# How a helical minibinder sat on an RNA-binding protein

The starting design was a 93-residue minibinder that laid two helices across the strands and neighboring loops of its target, an RNA-binding protein from a Paracoccaceae bacterium.

Target sequence, possibly a single domain: MKELEHCRIDKWLWACRFFKTRSISHKVVEHGKVRLNGRKLRKPSTLLRITDVITLTRGDSVIVVRVLSLPLHRGSAKNSADWYANI

Starting binder: HKERDFVEMVRKTIIRSLKRYKEEIRAMPPSERRRAFRQAREMHKLFIEQVIDLAKDQGLSERGFRRVARQIRKIGRKEFREFTKEVIKIIKQ

This is the structural model for those sequences.
Amino acid sequence: MKELEHCRIDKWLWACRFFKTRSISHKVVEHGKVRLNGRKLRKPSTLLRITDVITLTRGDSVIVVRVLSLPLHRGSAKNSADWYANI
Amino acid sequence: HKERDFVEMVRKTIIRSLKRYKEEIRAMPPSERRRAFRQAREMHKLFIEQVIDLAKDQGLSERGFRRVARQIRKIGRKEFREFTKEVIKIIKQ
Repeated sequence: MKELEHCRIDKWLWACRFFKTRSISHKVVEHGKVRLNGRKLRKPSTLLRITDVITLTRGDSVIVVRVLSLPLHRGSAKNSADWYANI
Repeated sequence: HKERDFVEMVRKTIIRSLKRYKEEIRAMPPSERRRAFRQAREMHKLFIEQVIDLAKDQGLSERGFRRVARQIRKIGRKEFREFTKEVIKIIKQ
């Protein structure tokens, strides 16, 4: 049985709790602060696929994650950690 | 300055990431440890590639970028070498 094939990167970042609100996630991508598979993104509606690699800075850390799942909703802290792998 | 701050951010992240891999390897069944080490090596290589790409977004000159990339690769090699030594100790017990 196939999982969902696509999810907007701004929604995904919010759903996985990288950002507190969808508005923040949207702005971060628009401002070129996120790279997908090594390329800088500016379009928050860019669709993700499972195995995509996302890179960004947050605070004093670099975050590099591989997409494992494409949820439709914001997760809890516990559940959302299963949707990506930290590299 | 921008170069120094970015390189230090990457250094801290590399150290934290490799420490996490080491702890995971220590906690797993002995039969899984060599495979996990090989996976950690591949993930470390991918991480280095991704952060060098990210360095392009730091507003550096071409020379500044080359300097930062060299520093990141040097840090990555040094830290992975130390990680390898620690994993070997774990595997040999």

From helix 1, the binder's M9 rested against target T57, D60, S61 and V62. Along helix 2, M43, L46 and F47 gathered around target I87, while F47, Q50 and L54 covered the strand surface formed by target V53, T55, T57 and V64. Binder Q50 also hydrogen-bonded to T55. Farther along, binder D53 lay against target R35, and D57 formed salt bridges with target R35 and K40.

All structures and binding outcomes here were computed, not measured. Each step made one or more replacements in the running best binder.

## Around target I87 and the neighboring strands

Step 1 was Y21->H, and the predicted binding call was a gain. On helix 1, tyrosine had only grazed target N86 and I87, and the smaller histidine only grazed I87. Such faint contacts do not explain the improvement. H21 was carried forward.

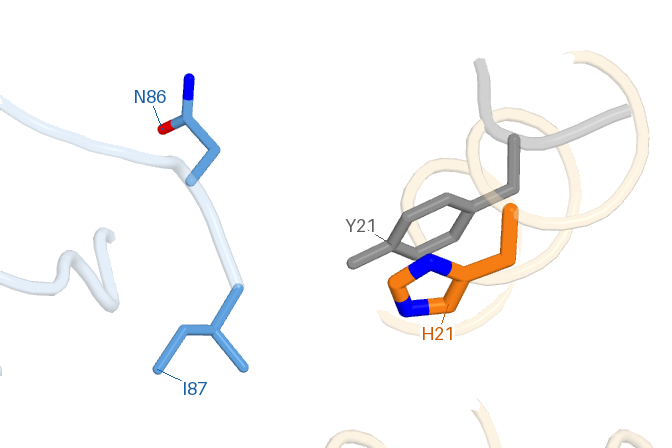
Y21->H beside target N86 and I87, with the old side chain in gray, the new one in orange and target residues in blue. Only one of the repeated predictions is pictured each time, with dashes for its possible hydrogen bonds; some don't hold up in repeat predictions, and the text doesn't count them.

Step 2 tried L46->Q + F47->Y + D57->E, which according to the prediction bound far worse than the running best. On helix 2, Q46 made new hydrogen bonds to target T55 and the G38 backbone. Y47 kept target V64 but traded I87 for V62, and E57 paired with target K33 instead of R35 and K40. The whole binder shifted, and its M9 lost target D60, S61 and V62. The new polar contacts may have come at the cost of a better overall fit. None of the replacements was kept.

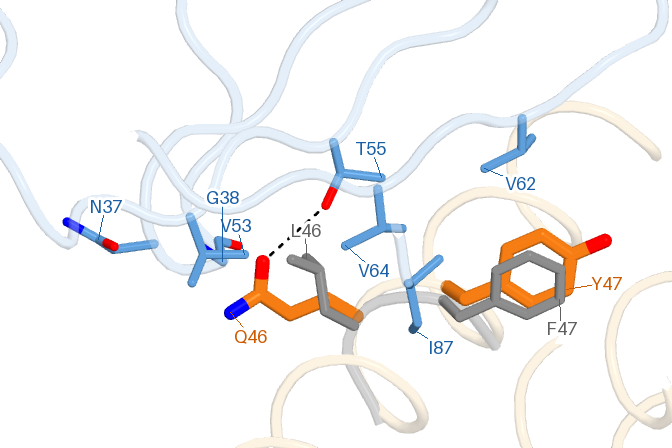
L46->Q + F47->Y near target G38, T55, V62, V64 and I87, with the old binder laid onto the new pose.

Step 3, M9->L + V10->I + V51->I, left the binder's expected binding about the same. L9 met target D60, S61 and V62 as methionine had, and position 10 still only brushed V62. On helix 2, I51 reached target V62 more fully than valine, while small contacts came and went nearby. These conservative hydrophobic replacements seemed tolerated, but the running best stood.

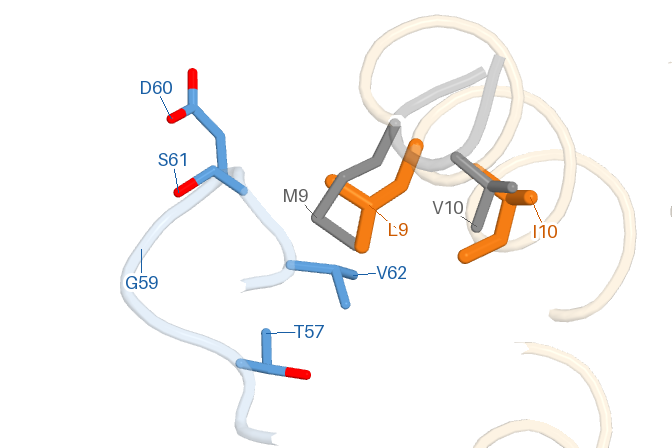
M9->L + V10->I beside target T57, D60, S61 and V62.

Following S17->N + M43->K in step 4, predicted binding was enhanced. N17 hydrogen-bonded to the backbone of target I87, as serine had, and K43 took over methionine's contact with I87, plausibly through its long hydrocarbon stem. The differences lay elsewhere on helix 1. Binder T13 gained a hydrogen bond to the target's V62 backbone, R16 gained one to target S61, and M9 reached target T57, while R20 gave up its bonds to target N86 and I87. Better seating of this helix may explain the gain, though neither replacement can be credited alone. Both were kept.

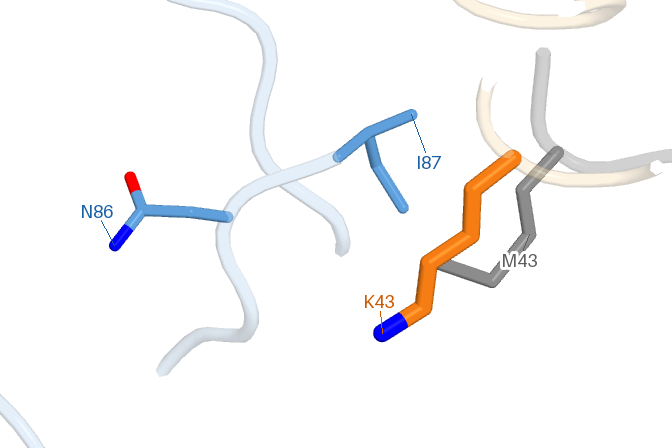
M43->K next to target N86 and I87.

With K43->Y + Q50->E + L54->I in step 5, the binder's modelled grip was far worse. Y43 still met target I87, and I54 kept leucine's contacts with target R35, T55 and V62. E50 retained the hydrogen bond to target T55 but lost the one to the G38 backbone, along with contact to V53. Glutamine can donate a hydrogen bond to a backbone carbonyl and charged glutamate cannot, which may be part of the cause. The helix 1 contacts gained in step 4 also disappeared, and the variant was dropped.

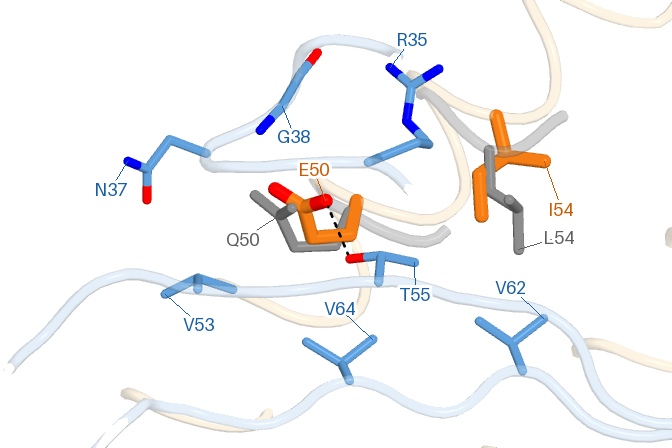
Q50->E + L54->I among target R35, G38, V53, T55, V62 and V64.

Step 6 made T13->V + R20->N + K43->I, and predicted engagement of the target waned sharply. Beforehand, T13 had bonded to the target's V62 backbone, R20 had skimmed target N86 and I87, and K43 had leaned on I87. The variant could not be placed reliably, so its contacts are unknown. Valine lacks threonine's hydroxyl, making a lost hydrogen bond one plausible contributor. The running best stayed.

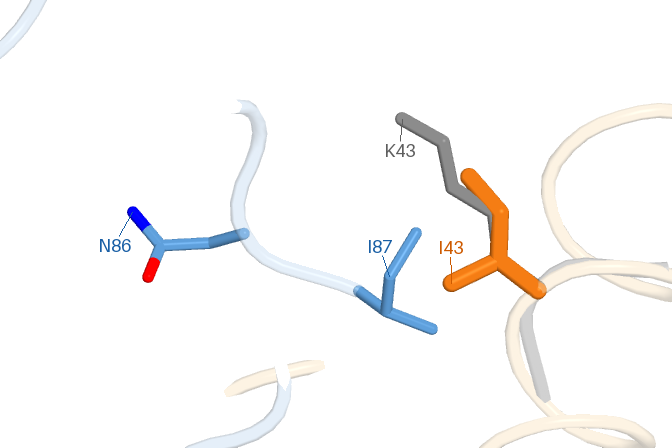
K43->I near target N86 and I87, with the variant laid onto the earlier design's pose.

## The loops at target D60, K40 and I87

For M9->R + T13->S + D53->L in step 7, the computed binding call was essentially no change. R9 covered the same target residues as methionine, T57, D60, S61 and V62, suggesting that another long, flexible side chain could serve there. S13 preserved both the hydroxyl and the bond to the target's V62 backbone. L53 lay against target G38 instead of R35, though its backbone still bonded to R35. The set was not adopted.

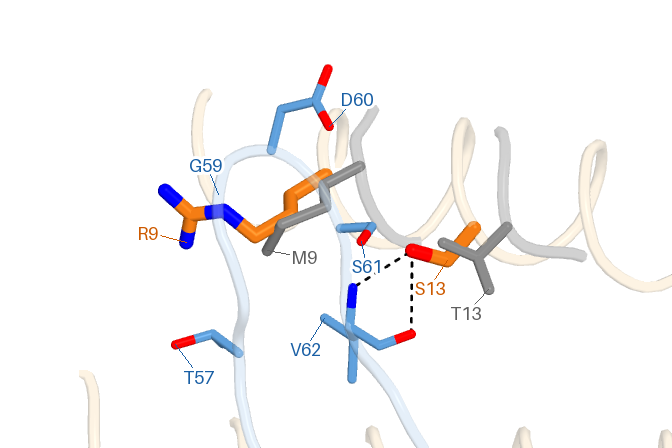
M9->R + T13->S beside target T57, D60, S61 and V62.

Step 8's variant, Q50->L + D57->L, was predicted to bind far worse than the running best. L50 still touched target V53 and V64 but could not make glutamine's hydrogen bonds to G38 and T55. L57 sat among target K33, R35 and K40 with no charge to sustain aspartate's salt bridges. Binder T13 and R16 lost their hydrogen bonds too. A greasy side chain seems a poor match for that basic patch, but the two replacements were not separated, and both were discarded.

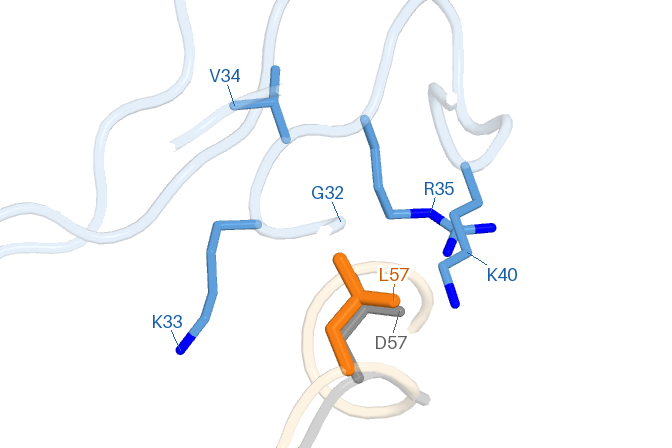
D57->L facing target K33, R35 and K40.

In step 9, N17->F + R20->I made the binder's expected binding far weaker. N17 had bonded to the backbone of target I87, while R20 had lain at the fringe of target N86 and I87. Neither new side chain can form a conventional hydrogen bond, which may matter beside exposed backbone. No dependable bound arrangement emerged to check that idea, and the pair was left behind.

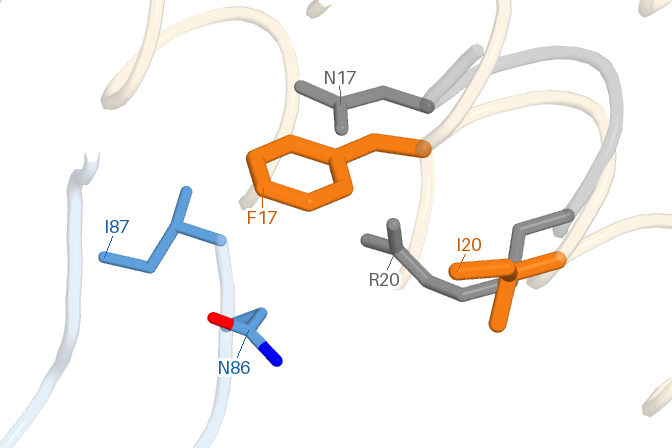
N17->F + R20->I near target N86 and I87.

## The strand surface around target T55

After N17->V + F47->V + L54->Y in step 10, modelled binding was greatly reduced. V17 touched target I87 without asparagine's hydrogen bond. V47 also reached I87, but no longer spanned target V62 and V64 as phenylalanine had. Y54 left V62, spread onto target K33, L56 and T57, and bonded to the K33 backbone, while binder R20 regained its bonds to the target backbone. These additions apparently could not offset what was lost, perhaps including the cover over the target's valines. Nothing was kept.

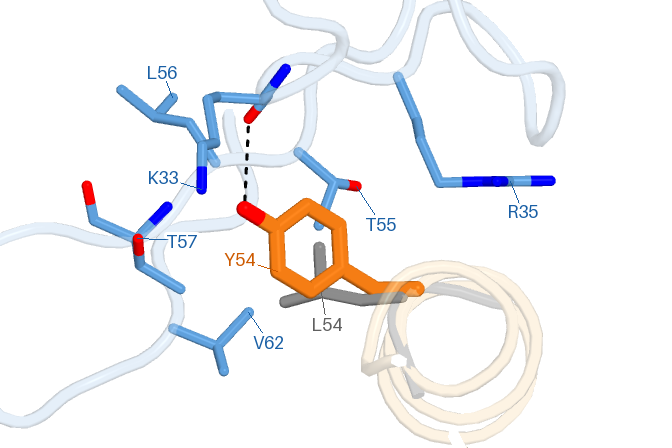
L54->Y among target K33, R35, T55, L56, T57 and V62.

Step 11 introduced M9->Y + Q50->Y, and computed engagement fell steeply. M9 had fitted against the target's turn around D60, and Q50 had sat over target V53, T55 and V64. A bulky ring may be hard to accommodate at one or both sites, but the variant's placement was too uncertain to show this. The running best was unchanged.

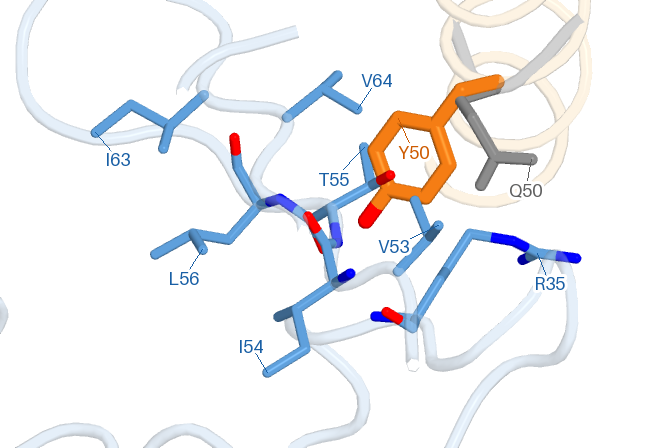
Q50->Y near target R35, V53, T55 and V64, with the variant laid onto the earlier design's pose.

Step 12 combined H1->N + T13->S + Q50->S, and the predicted call was a gain. Position 1 had no stable target contact before or after, and S13 kept the bond to the target's V62 backbone. S50 stayed against target T55 and V64 while giving up V53 and glutamine's hydrogen bonds, so those bonds were evidently dispensable here. Elsewhere, binder R20 picked up target N86 and L54 left target R35. A small residue at 50 might let helix 2 sit more comfortably, but the contacts offer no clear explanation or single cause. All three replacements were carried forward.

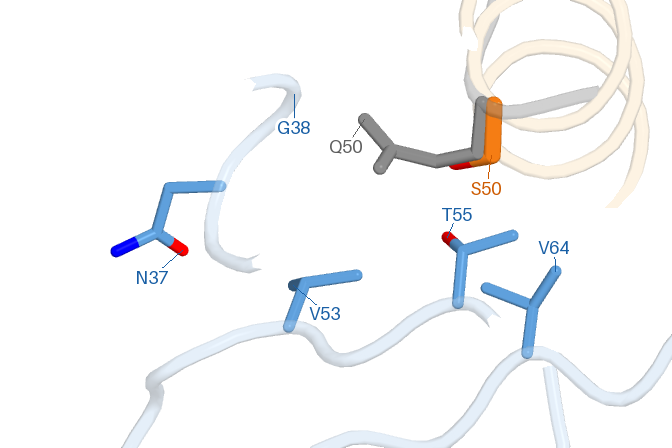
Q50->S beside target N37, G38, V53, T55 and V64.

## Along helix 2 and the rim at target R35

According to the prediction for step 13, K12->R + D53->E + V87->A bound about as well as the running best. Where lysine had made no lasting contact, R12 formed a salt bridge with target D60 and bonded to its backbone. E53 added a salt bridge and a backbone hydrogen bond to target R35. The binder's own position 87, on helix 3, had no consistent contact either way. The new charge pairs looked attractive but brought no net benefit, and the set was not kept.

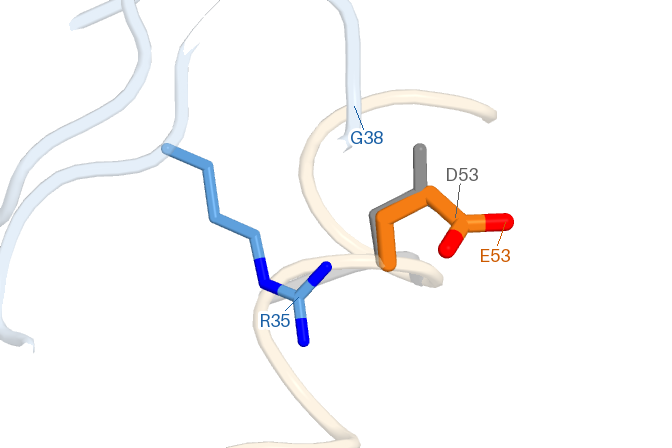
D53->E beside target R35 and G38.

Step 14 applied D53->E alone, leaving expected binding about the same. The longer acid again formed a salt bridge with target R35, which aspartate had simply rested against. Binder K56 no longer sat close to the like-charged R35, though binder R20 lost target N86. Exposed salt bridges often barely repay the cost of shedding water and fixing flexible side chains, which could apply here. D53 stayed.

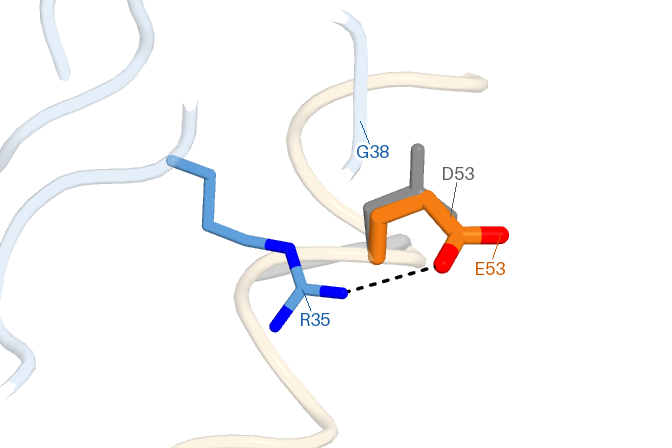
D53->E on its own, with target R35 and G38.

Following S50->D in step 15, predicted binding was sharply reduced. Serine had contacted target T55 and V64, whereas aspartate kept only V64, and binder L46 lost target I87. This time a single replacement was responsible. A likely reason is that a carboxylate was pressed against uncharged strand residues with no positive partner, a reading that also fits the E50 variant in step 5. S50 was retained.

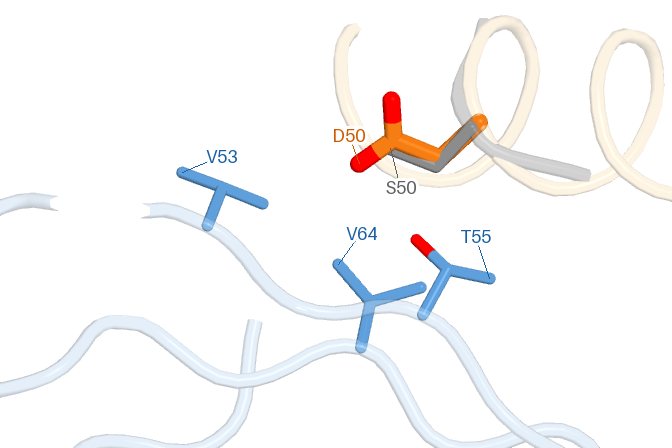
S50->D over target V53, T55 and V64.

With F37->L in step 16, the modelled grip was about the same. Neither side chain at this helix 2 position made sustained contact with the target, which probably explains the indifference, although binder F47 lost its contact with target V62. The replacement was not adopted.

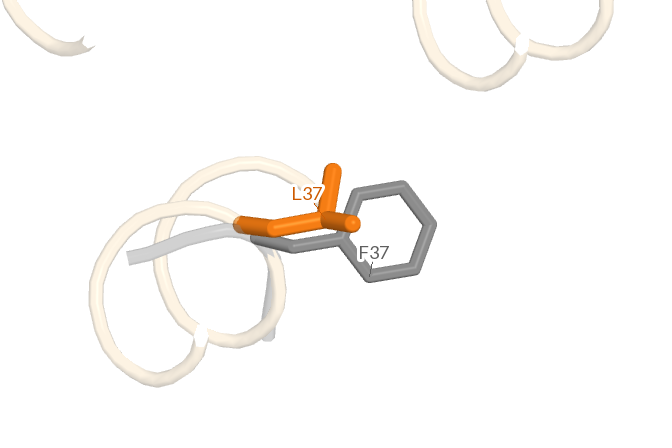
F37->L, with no target residue close enough to be drawn.

## What this target wants from a binder

The overall best was the design from step 12, carrying H1->N + T13->S + S17->N + Y21->H + M43->K + Q50->S. It was predicted to bind far better than the start, with a confidently modelled interface.

Final binder: NKERDFVEMVRKSIIRNLKRHKEEIRAMPPSERRRAFRQAREKHKLFIESVIDLAKDQGLSERGFRRVARQIRKIGRKEFREFTKEVIKIIKQ

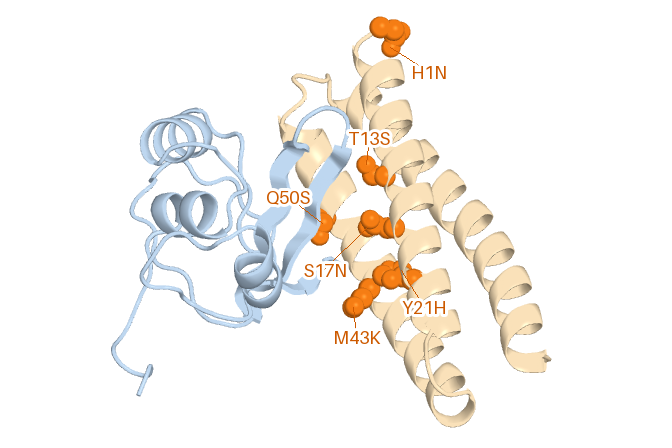
The whole final complex, with the target in pale blue, the binder in pale orange and side chains that differ from the start as orange spheres.

On helix 2, the predictions favor hydrophobic cover over the target's strands and I87: binder F47 across V62, V64 and I87, V51 on V62, L54 on T55 and V62, and L46 alongside the long K43 on I87. They favor a small, neutral residue such as serine at binder position 50, and aspartate at 57 to pair with target R35 and K40.

On helix 1, they favor a flexible, nonaromatic side chain at position 9 against the target's D60 turn, followed by hydrogen-bonding groups: a hydroxyl at 13 for the target's V62 backbone, R16 for target S61, and polar residues at 17 and 21 near target I87. In the final model, H21 supplied the bond to that residue's backbone.

The clearest thing to avoid is a negative charge at binder position 50. The predictions also disfavored variants that made positions 13, 17 or 57 hydrophobic, replaced F47, or put tyrosines at 9 and 50, although each of those changes came with others. Extra salt bridges from binder positions 12 and 53 brought no predicted advantage.